An arginine flanked by leucines and glutamates stands out on a long helix of bacterial inosine-5'-monophosphate dehydrogenase, the target. The starting minibinder lays two helices, joined by an aspartate-rich loop, along this partly oily, partly charged surface.

Target sequence: MRVADLIKKKGSTVTTLPATATVAELLETLDDAKIGAVVVLDGEDVAGIVSERDVVHHLRGGRDQSAALSDLMTTDVKTCTLEDDLTHLATTMTQGRFRHLPVVQDGRLEGIISIGDVVKARLDALEAERDHLESYLRQ

Starting binder: SKKEIKEIMESIFKLMRKLTQLLYDAFDDDDDDDDDDDAIDLFFFVESPLKSELRFLKFLIAAYLQ

Predicted structure:
């Protein structure tokens, strides 16, 4: 199973914000879109990624919601391609402790995946295989 | 015997359903950040055994259908 397969099911919509956006704007965006992270753009380039976990750390540090995303975003952004294998990717994400990966193909941002998305997709595949095998008992 | 093979397969299917449901319940579709590490670790702990059980089920099904 490839990243492309997951993007087909999940959709290629990527929620982005500029680095000058505030934590308050980020929280509203995460809540409205029901997502755990956004990609921060500088023009068309991926400048960073910010997650709910980053916001929690920011607020627990006594900082407020008026701060810019550039103040808390992860700038060493690891990415993946549409052709990457989900099994290998899940292992790599866990070992590298990154929970979200922008999908960049041919210089274009094609989507974002989370480790939860990857694990759920793999779990769905296992369940489908189980159901297929079980169908032999009903025949 | 076919009955014994079927009973083993049904037991394995039941266990697999319980495990996959626990995993689905551990993941919050709307918030996949701070508490996911334990659910992700659980998935990787059980994924290999689950794949092994699927391979064993394939063998049992071949024997059952003969």
């Amino acid at each position: 199973m490839r990243v492309a397969d997951l993007i087909k099911k999940k959709g290629s919509t990527v929620t982005t914000l500029p680095a000058t956006a505030t934590v308050a704007e980020l929280l509203e965006t995460l809540d409205d879109a029901k997502i755990g992270a956004v990609v921060v753009l500088d023009g068309e380039d991926v400048a960073g990624i910010v997650s709910e976990r980053d916001v929690v750390h920011h607020l627990r540090g006594g900082r407020d919601q008026s701060a810019a995303l550039s103040d808390l975003m992860t700038t060493d952004v690891k990415t993946c391609t549409l052709e990457d294998d989900l099994t290998h990717l899940a292992t790599t994400m866990t070992q590298g402790r990154f929970r979200h990966l922008p999908v960049v193909q041919d210089g274009r941002l094609e989507g974002i995946i989370s480790i939860g998305d990857v694990v759920k997709a793999r779990l769905d595949a296992l369940e489908a295989e189980r159901d297929h095998l079980e169908s032999y008992l009903r025949q | 015997s076919k009955k014994e093979i079927k009973e083993i397969m049904e037991s394995i299917f039941k266990l697999m359903r319980k495990l996959t449901q626990l995993l689905y319940d551990a993941f919050d579709d709307d918030d996949d950040d701070d508490d996911d590490d334990d659910a992700i670790d659980l998935f990787f702990f059980v994924e290999s055994p689950l794949k092994s059980e699927l391979r064993f089920l394939k063998f049992l099904i071949a024997a059952y259908l003969q």

All structures and binding changes here are computed predictions, not bench measurements. The binder has 66 residues, so higher numbers always belong to the target; lower-numbered target residues are marked as such.

## Trial 1

The starting design, the first reference, receives p.Leu23Phe/p.Asp33Tyr/p.Leu54Lys. Leu23 rests on Leu123, Asp33 lies near target Glu52, and Leu54 sits against Glu129 and Arg130. The combination is predicted to be severely deleterious, and no reliable complex emerges. Crowding at position 23 or a lysine beside Arg130 could be responsible.

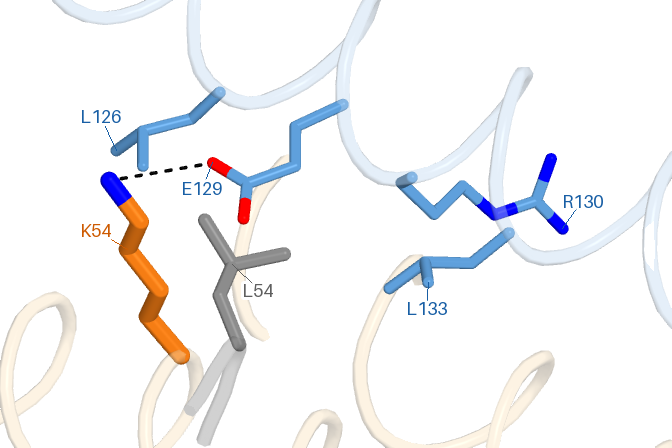
The p.Leu54Lys site, with the old side chain gray, the new one orange, and target Leu126, Glu129, Arg130 and Leu133 blue. Dashes in these pictures mark polar contacts in a single prediction; the text follows the consensus of the predictions, so the two can differ.

## Trial 2

In p.Asp34Pro/p.Asp36Pro/p.Lys58Leu, both aspartates graze Arg99, while Lys58 forms a salt bridge with Glu129 and leans on Leu133. This set is predicted to be highly damaging, leaving the binder's placement uncertain. Leucine cannot keep the bridge, and the prolines may distort the loop.

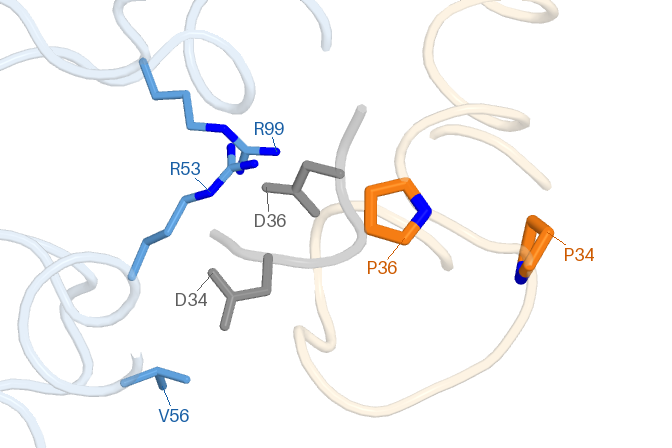
The p.Asp34Pro/p.Asp36Pro substitutions, overlaid on the reference pose near target Arg53, Val56 and Arg99.

## Trial 3

Next, p.Asp29Glu/p.Phe44Thr/p.Lys58Tyr alters a glancing contact with Lys120, a ring against Ala90 and the bridge to Glu129, respectively. It is predicted to be strongly deleterious. Without a dependable pose, the lost charge pair is only one possible cause.

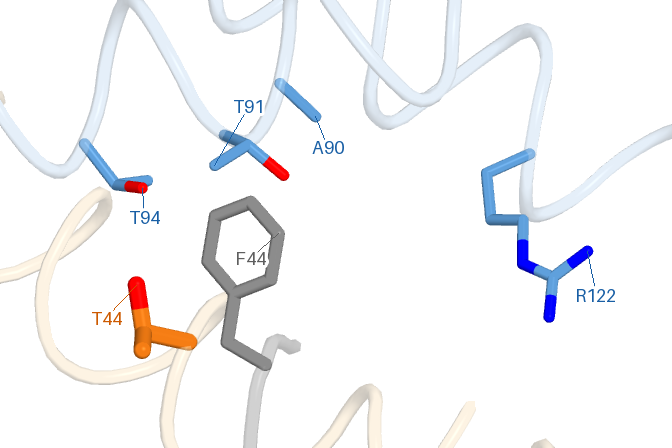
The p.Phe44Thr site beside target Ala90, Thr91, Thr94 and Arg122.

## Trial 4

The substitutions are p.Met16Pro/p.Tyr24Lys/p.Ile61Leu. Met16 lies against Arg130, Tyr24 covers Leu123 and hydrogen-bonds to Asp124 and Glu127, and Ile61 meets Leu133 and Tyr136. The change is predicted to be very damaging, with no clear binding mode. Proline lacks the backbone hydrogen-bond donor a helix needs, making it a plausible culprit.

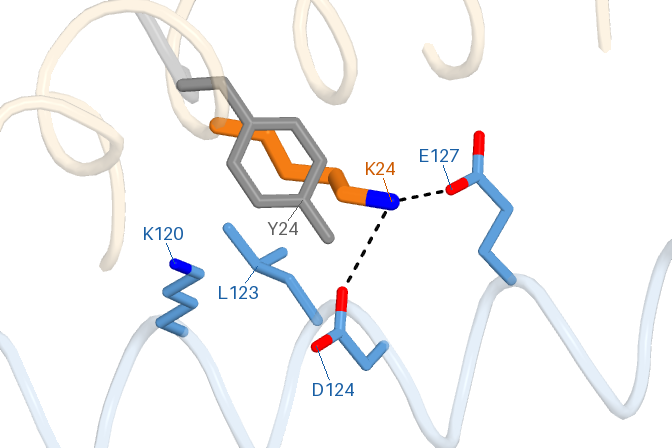
The p.Tyr24Lys site facing target Lys120, Leu123, Asp124 and Glu127.

## Trial 5

With p.Tyr24Arg/p.Asp33Gly/p.Phe44Arg, the same tyrosine changes alongside the aspartate near target Glu52 and the ring on Ala90. The set is predicted to be beneficial and becomes the reference.

Arg24 stays against Leu123 and forms salt bridges with Asp124 and Glu127. Gly33 has no lasting contact, and Arg44 lies along Thr94 and Gln95, close to the like-charged Arg97. Binder Asp37 and Asp41 now pair with Arg97, though some packing on Leu126 and the Thr20 hydrogen bond to Arg130 are lost. Better charge matching probably helps, but no single substitution can be credited.

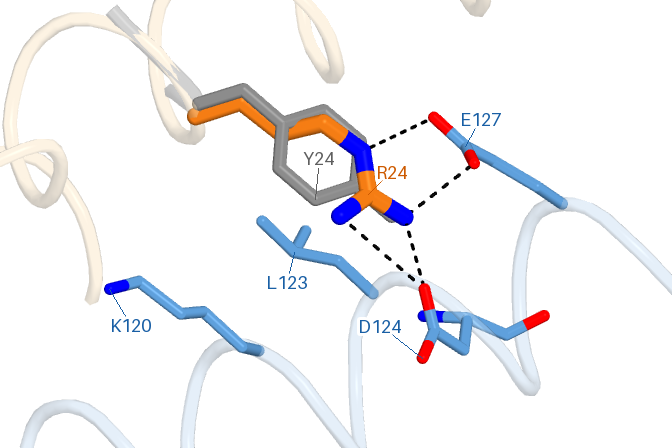
The p.Tyr24Arg site with target Lys120, Leu123, Asp124 and Glu127.

## Trial 6

In p.Met9Gln/p.Asp35Glu/p.Lys58Ala, Met9 starts against Leu137, Asp35 has no stable partner, and Lys58 bridges to Glu129. The result is predicted to be deleterious. Gln9 keeps its contact and Glu35 gains a backbone hydrogen bond with Arg99, but Ala58 hardly reaches Leu133. The missing bridge and thinner packing around Leu137 likely outweigh the gains.

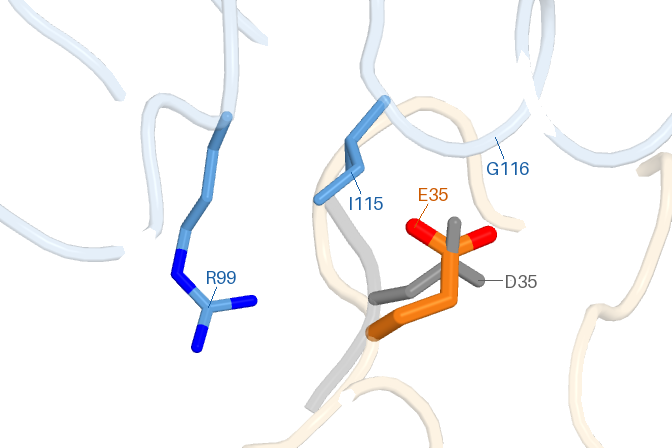
The p.Asp35Glu site near target Arg99, Ile115 and Gly116.

## Trial 7

Here p.Asp37Tyr/p.Leu54Gln/p.Ile61Tyr replaces an acid paired with Arg97 and Arg99, a leucine against Glu129 and Arg130, and an isoleucine on Tyr136. It is predicted to be heavily damaging. Tyr37 hydrogen-bonds to target Arg53, Gln54 hydrogen-bonds to Glu129, and Tyr61 rests on Leu133. These contacts apparently cannot replace the salt bridges and nonpolar leucine.

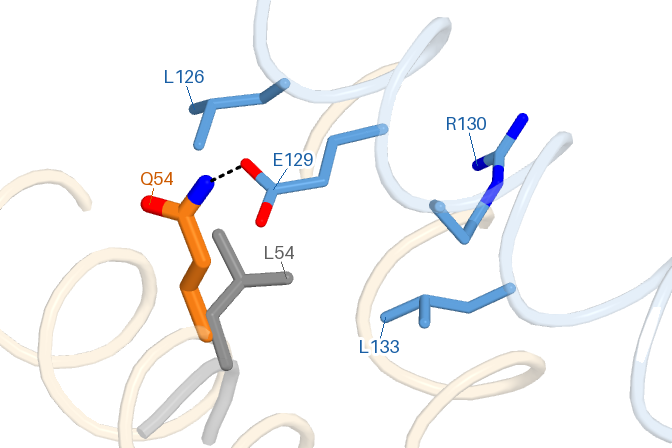
The p.Leu54Gln site among target Leu126, Glu129, Arg130 and Leu133.

## Trial 8

The set is p.Thr20Trp/p.Phe43Gln/p.Lys58Asn. Thr20 touches Leu123 and hydrogen-bonds to Glu127, Phe43 nestles among Ala90, Thr94, Val119 and Arg122, and Lys58 pairs with Glu129. The effect is predicted to be sharply deleterious, and the binder finds no convincing position. Added bulk, lost aromatic packing and lost charge could each contribute.

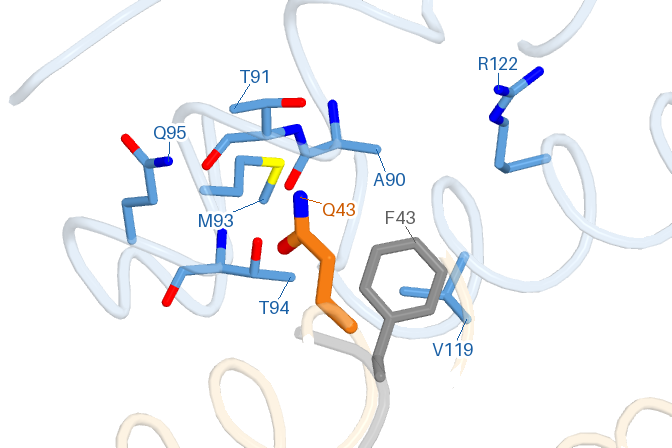
The p.Phe43Gln substitution, superimposed on the reference pose near target Ala90, Thr94, Val119 and Arg122.

## Trial 9

Before p.Glu10Asp/p.Asp41Ser/p.Ile61Leu, Glu10 brushes Leu137 and Arg138, Asp41 pairs with Arg97, and Ile61 contacts Tyr136. The trio is predicted to be damaging. Asp10 bridges to Arg138 and Leu61 meets Leu133 and Tyr136, but Ser41 scarcely reaches Arg97 and binder Leu65 leaves Tyr136. The Arg97 bridge may be worth more than one near the target's end.

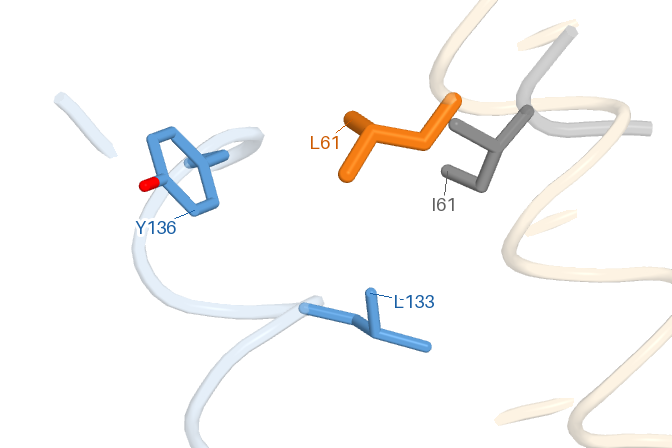
The p.Ile61Leu site beside target Leu133 and Tyr136.

## Trial 10

In p.Asp32Thr/p.Ile40Glu/p.Lys58Leu, Asp32 neighbours target Glu52, Ile40 is tucked among Thr94, Arg97, Arg99 and Ile115, and Lys58 holds Glu129. This is predicted to be severely damaging, with no trustworthy pose. Burying a carboxylate at position 40 may be costly even near arginines, and leucine again removes the charge at 58.

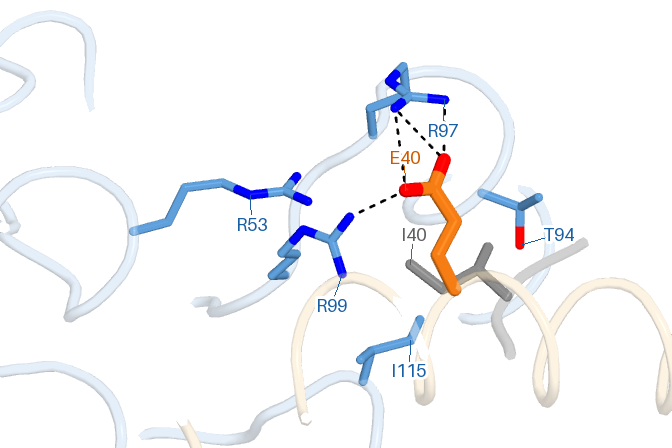
The p.Ile40Glu site amid target Arg53, Thr94, Arg97, Arg99 and Ile115.

## Trial 11

The substitutions p.Lys6Phe/p.Asp32Asn/p.Asp37Arg affect a contact with Leu137, an acid near target Glu52, and the bridges to Arg97 and Arg99. Their effect is predicted to be strongly deleterious. Phe6 and Asn32 make only faint contact, while Arg37 faces both arginines. Repulsion in place of attraction is the likeliest explanation.

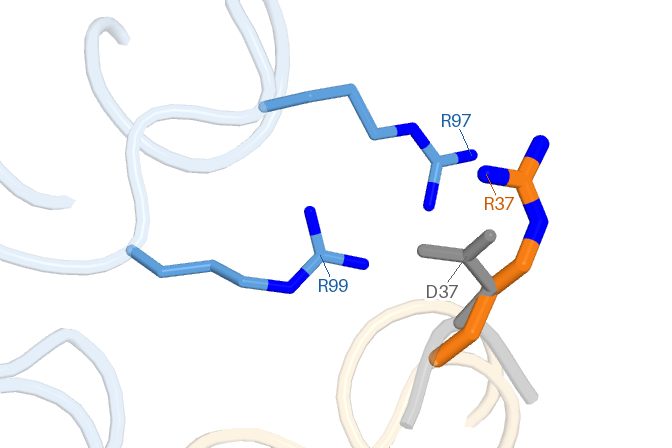
The p.Asp37Arg site opposite target Arg97 and Arg99.

## Trial 12

With p.Lys6Val/p.Arg24Thr/p.Lys58Phe, the residues exchanged are the lysine on Leu137, the arginine bridging Asp124 and Glu127, and the lysine paired with Glu129. The set is predicted to be highly deleterious. The binding mode is unresolved, perhaps because these target acids lose their positive partners.

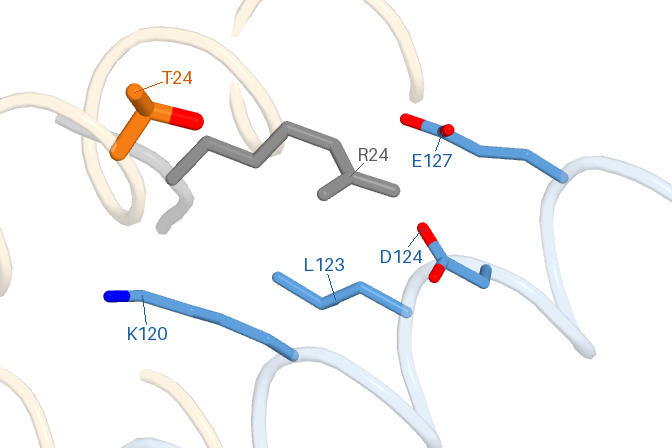
The p.Arg24Thr substitution, placed on the reference pose by target Leu123, Asp124 and Glu127.

## Trial 13

In p.Met16Asp/p.Arg17Phe/p.Arg24Ile, Met16 and Arg17 both lie against Arg130, Arg17 also pairs with Glu134, and Arg24 engages Asp124 and Glu127. The change is predicted to be very damaging and yields no credible complex. Removing both arginines plausibly spoils the first helix's charge match.

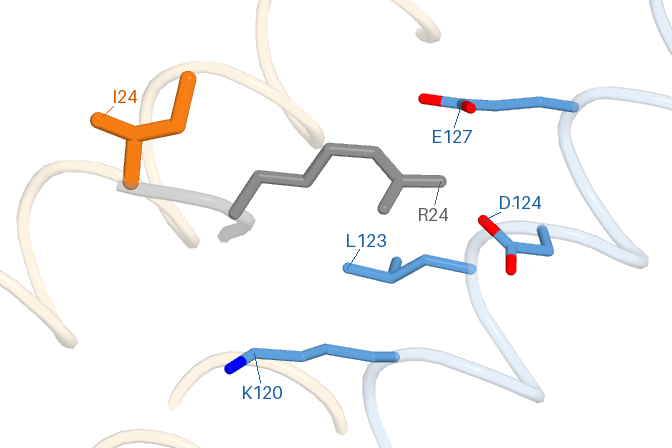
The p.Arg24Ile substitution, overlaid on the reference pose with target Leu123, Asp124 and Glu127.

## Trial 14

Next comes p.Phe13Gly/p.Arg24Ala/p.Phe43Glu. Phe13 sits among Arg130, Leu133, Glu134 and Leu137, Arg24 bridges its acids, and Phe43 covers the patch around Val119. The combination is predicted to be severely deleterious, without a settled pose. Losing both rings and the arginine probably weakens anchoring along the whole interface.

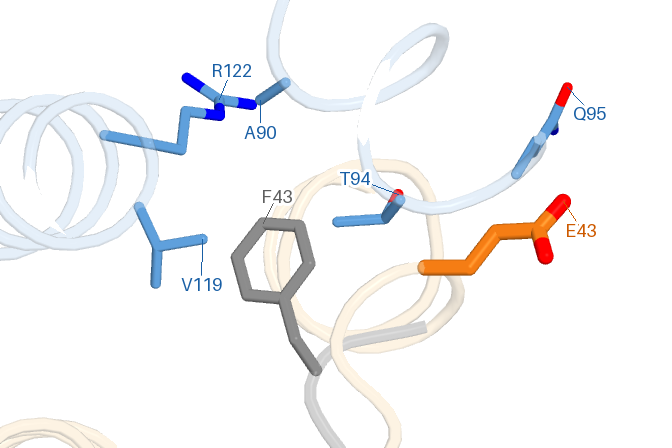
The p.Phe43Glu substitution, superimposed on the reference pose beside target Ala90, Thr94, Val119 and Arg122.

## Trial 15

Here p.Phe13Arg/p.Gly33His/p.Asp35Trp changes the ring against Leu133 and Leu137, plus two loop residues without regular partners. It is predicted to be deleterious. Arg13 pairs with Glu134, His33 hydrogen-bonds to target Glu52, and Trp35 spreads over Ile115, Gly116 and Val119. The richer loop contacts seem not to repay the loss of Phe13's packing.

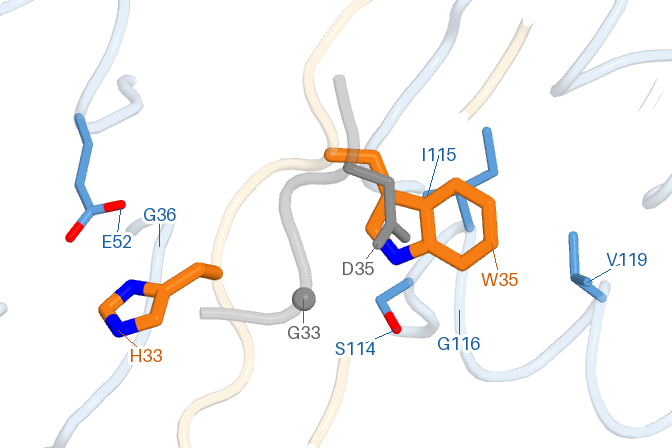
The p.Gly33His/p.Asp35Trp sites near target Glu52, Ile115, Gly116 and Val119.

## Trial 16

In p.Glu10Asn/p.Met16Asn/p.Lys51Val, Glu10 skims Leu137 and Arg138, Met16 rests on Arg130, and Lys51 sits near the like-charged Arg122. The set is predicted to be advantageous and is carried forward as the reference.

Asn16 and Thr20 hydrogen-bond to Arg130, and binder Leu50 and Leu54 close onto Leu126. Asn10 and Val51 make little contact. A polar partner for Arg130 and less repulsion at Arg122 may both help, though their shares cannot be separated.

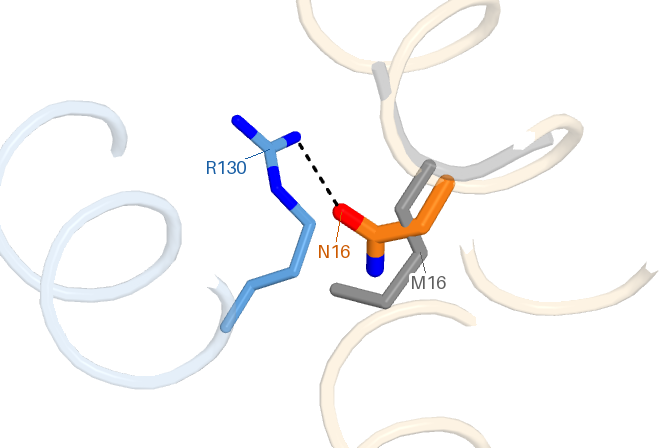
The p.Met16Asn site beside target Arg130.

## Trial 17

The set p.Met9Leu/p.Phe13His/p.Asp36Glu exchanges the methionine on Leu137, the ring against Leu133 and Leu137, and an acid paired with Arg99. It is predicted to be strongly damaging. Glu36 keeps the bridge, but Leu9 makes only marginal contact, and His13 hydrogen-bonds to Arg130 while Asn16 loses it. Reduced nonpolar cover of the target leucines is a likely cause.

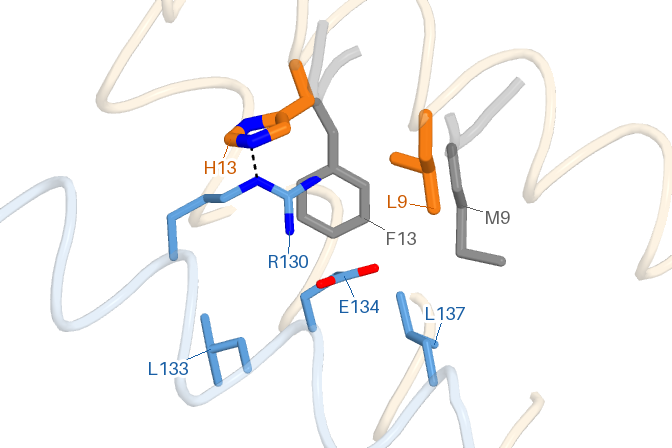
The p.Met9Leu/p.Phe13His sites with target Arg130, Leu133, Glu134 and Leu137.

## Trial 18

In p.Phe43Trp/p.Glu53Gln/p.Lys58Arg, Phe43 occupies the Val119 patch, binder Glu53 has no persistent contact, and Lys58 pairs with Glu129. The change is predicted to be neutral, so the reference stands. Trp43 trades Ala90 for Leu123, Gln53 remains free, and Arg58 retains the bridge and the Leu133 contact. Preserving aromatic character and charge probably explains the tolerance.

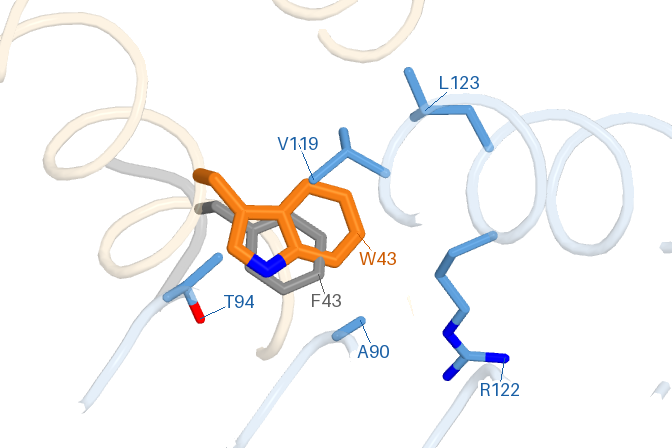
The p.Phe43Trp site among target Ala90, Thr94, Val119, Arg122 and Leu123.

## The resulting design

The best design comes from trial 16 and is predicted to bind far better than the start, with a confidently modelled interface. It carries p.Glu10Asn/p.Met16Asn/p.Tyr24Arg/p.Asp33Gly/p.Phe44Arg/p.Lys51Val.

Final binder: SKKEIKEIMNSIFKLNRKLTQLLRDAFDDDDDGDDDDDAIDLFRFVESPLVSELRFLKFLIAAYLQ

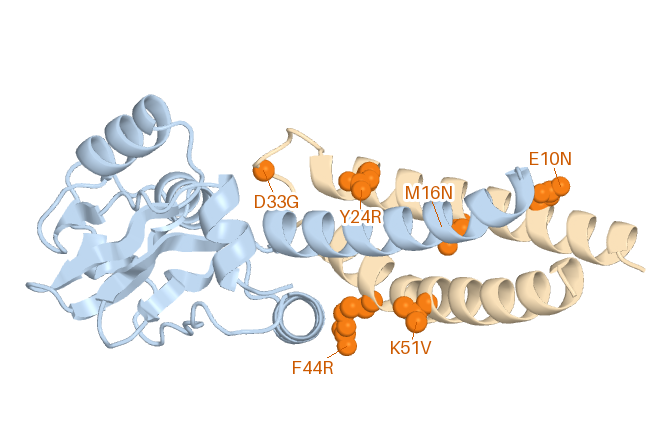
The whole final complex, with the target pale blue, the binder pale orange, and side chains that differ from the start as orange spheres.

The predictions favor nonpolar cover along the target helix: binder Met9 and Phe13 near Leu137, Leu50 and Leu54 on Leu126, Ile40 against Ile115, and an aromatic ring at 43 over Val119. Around that core they favor matched charges, with Arg24 facing Asp124 and Glu127, Arg17 facing Glu134, lysine or arginine at 58 facing Glu129, and acids at 36, 37 and 41 facing Arg97 and Arg99. Small polar residues at 16 and 20 appear to suit Arg130.

Because substitutions always come in groups, each preference is an inference. The predictions argue against proline within a helix, a positive charge at 37, polar replacements in the core, and giving up established packing or salt bridges for new contacts at the edges.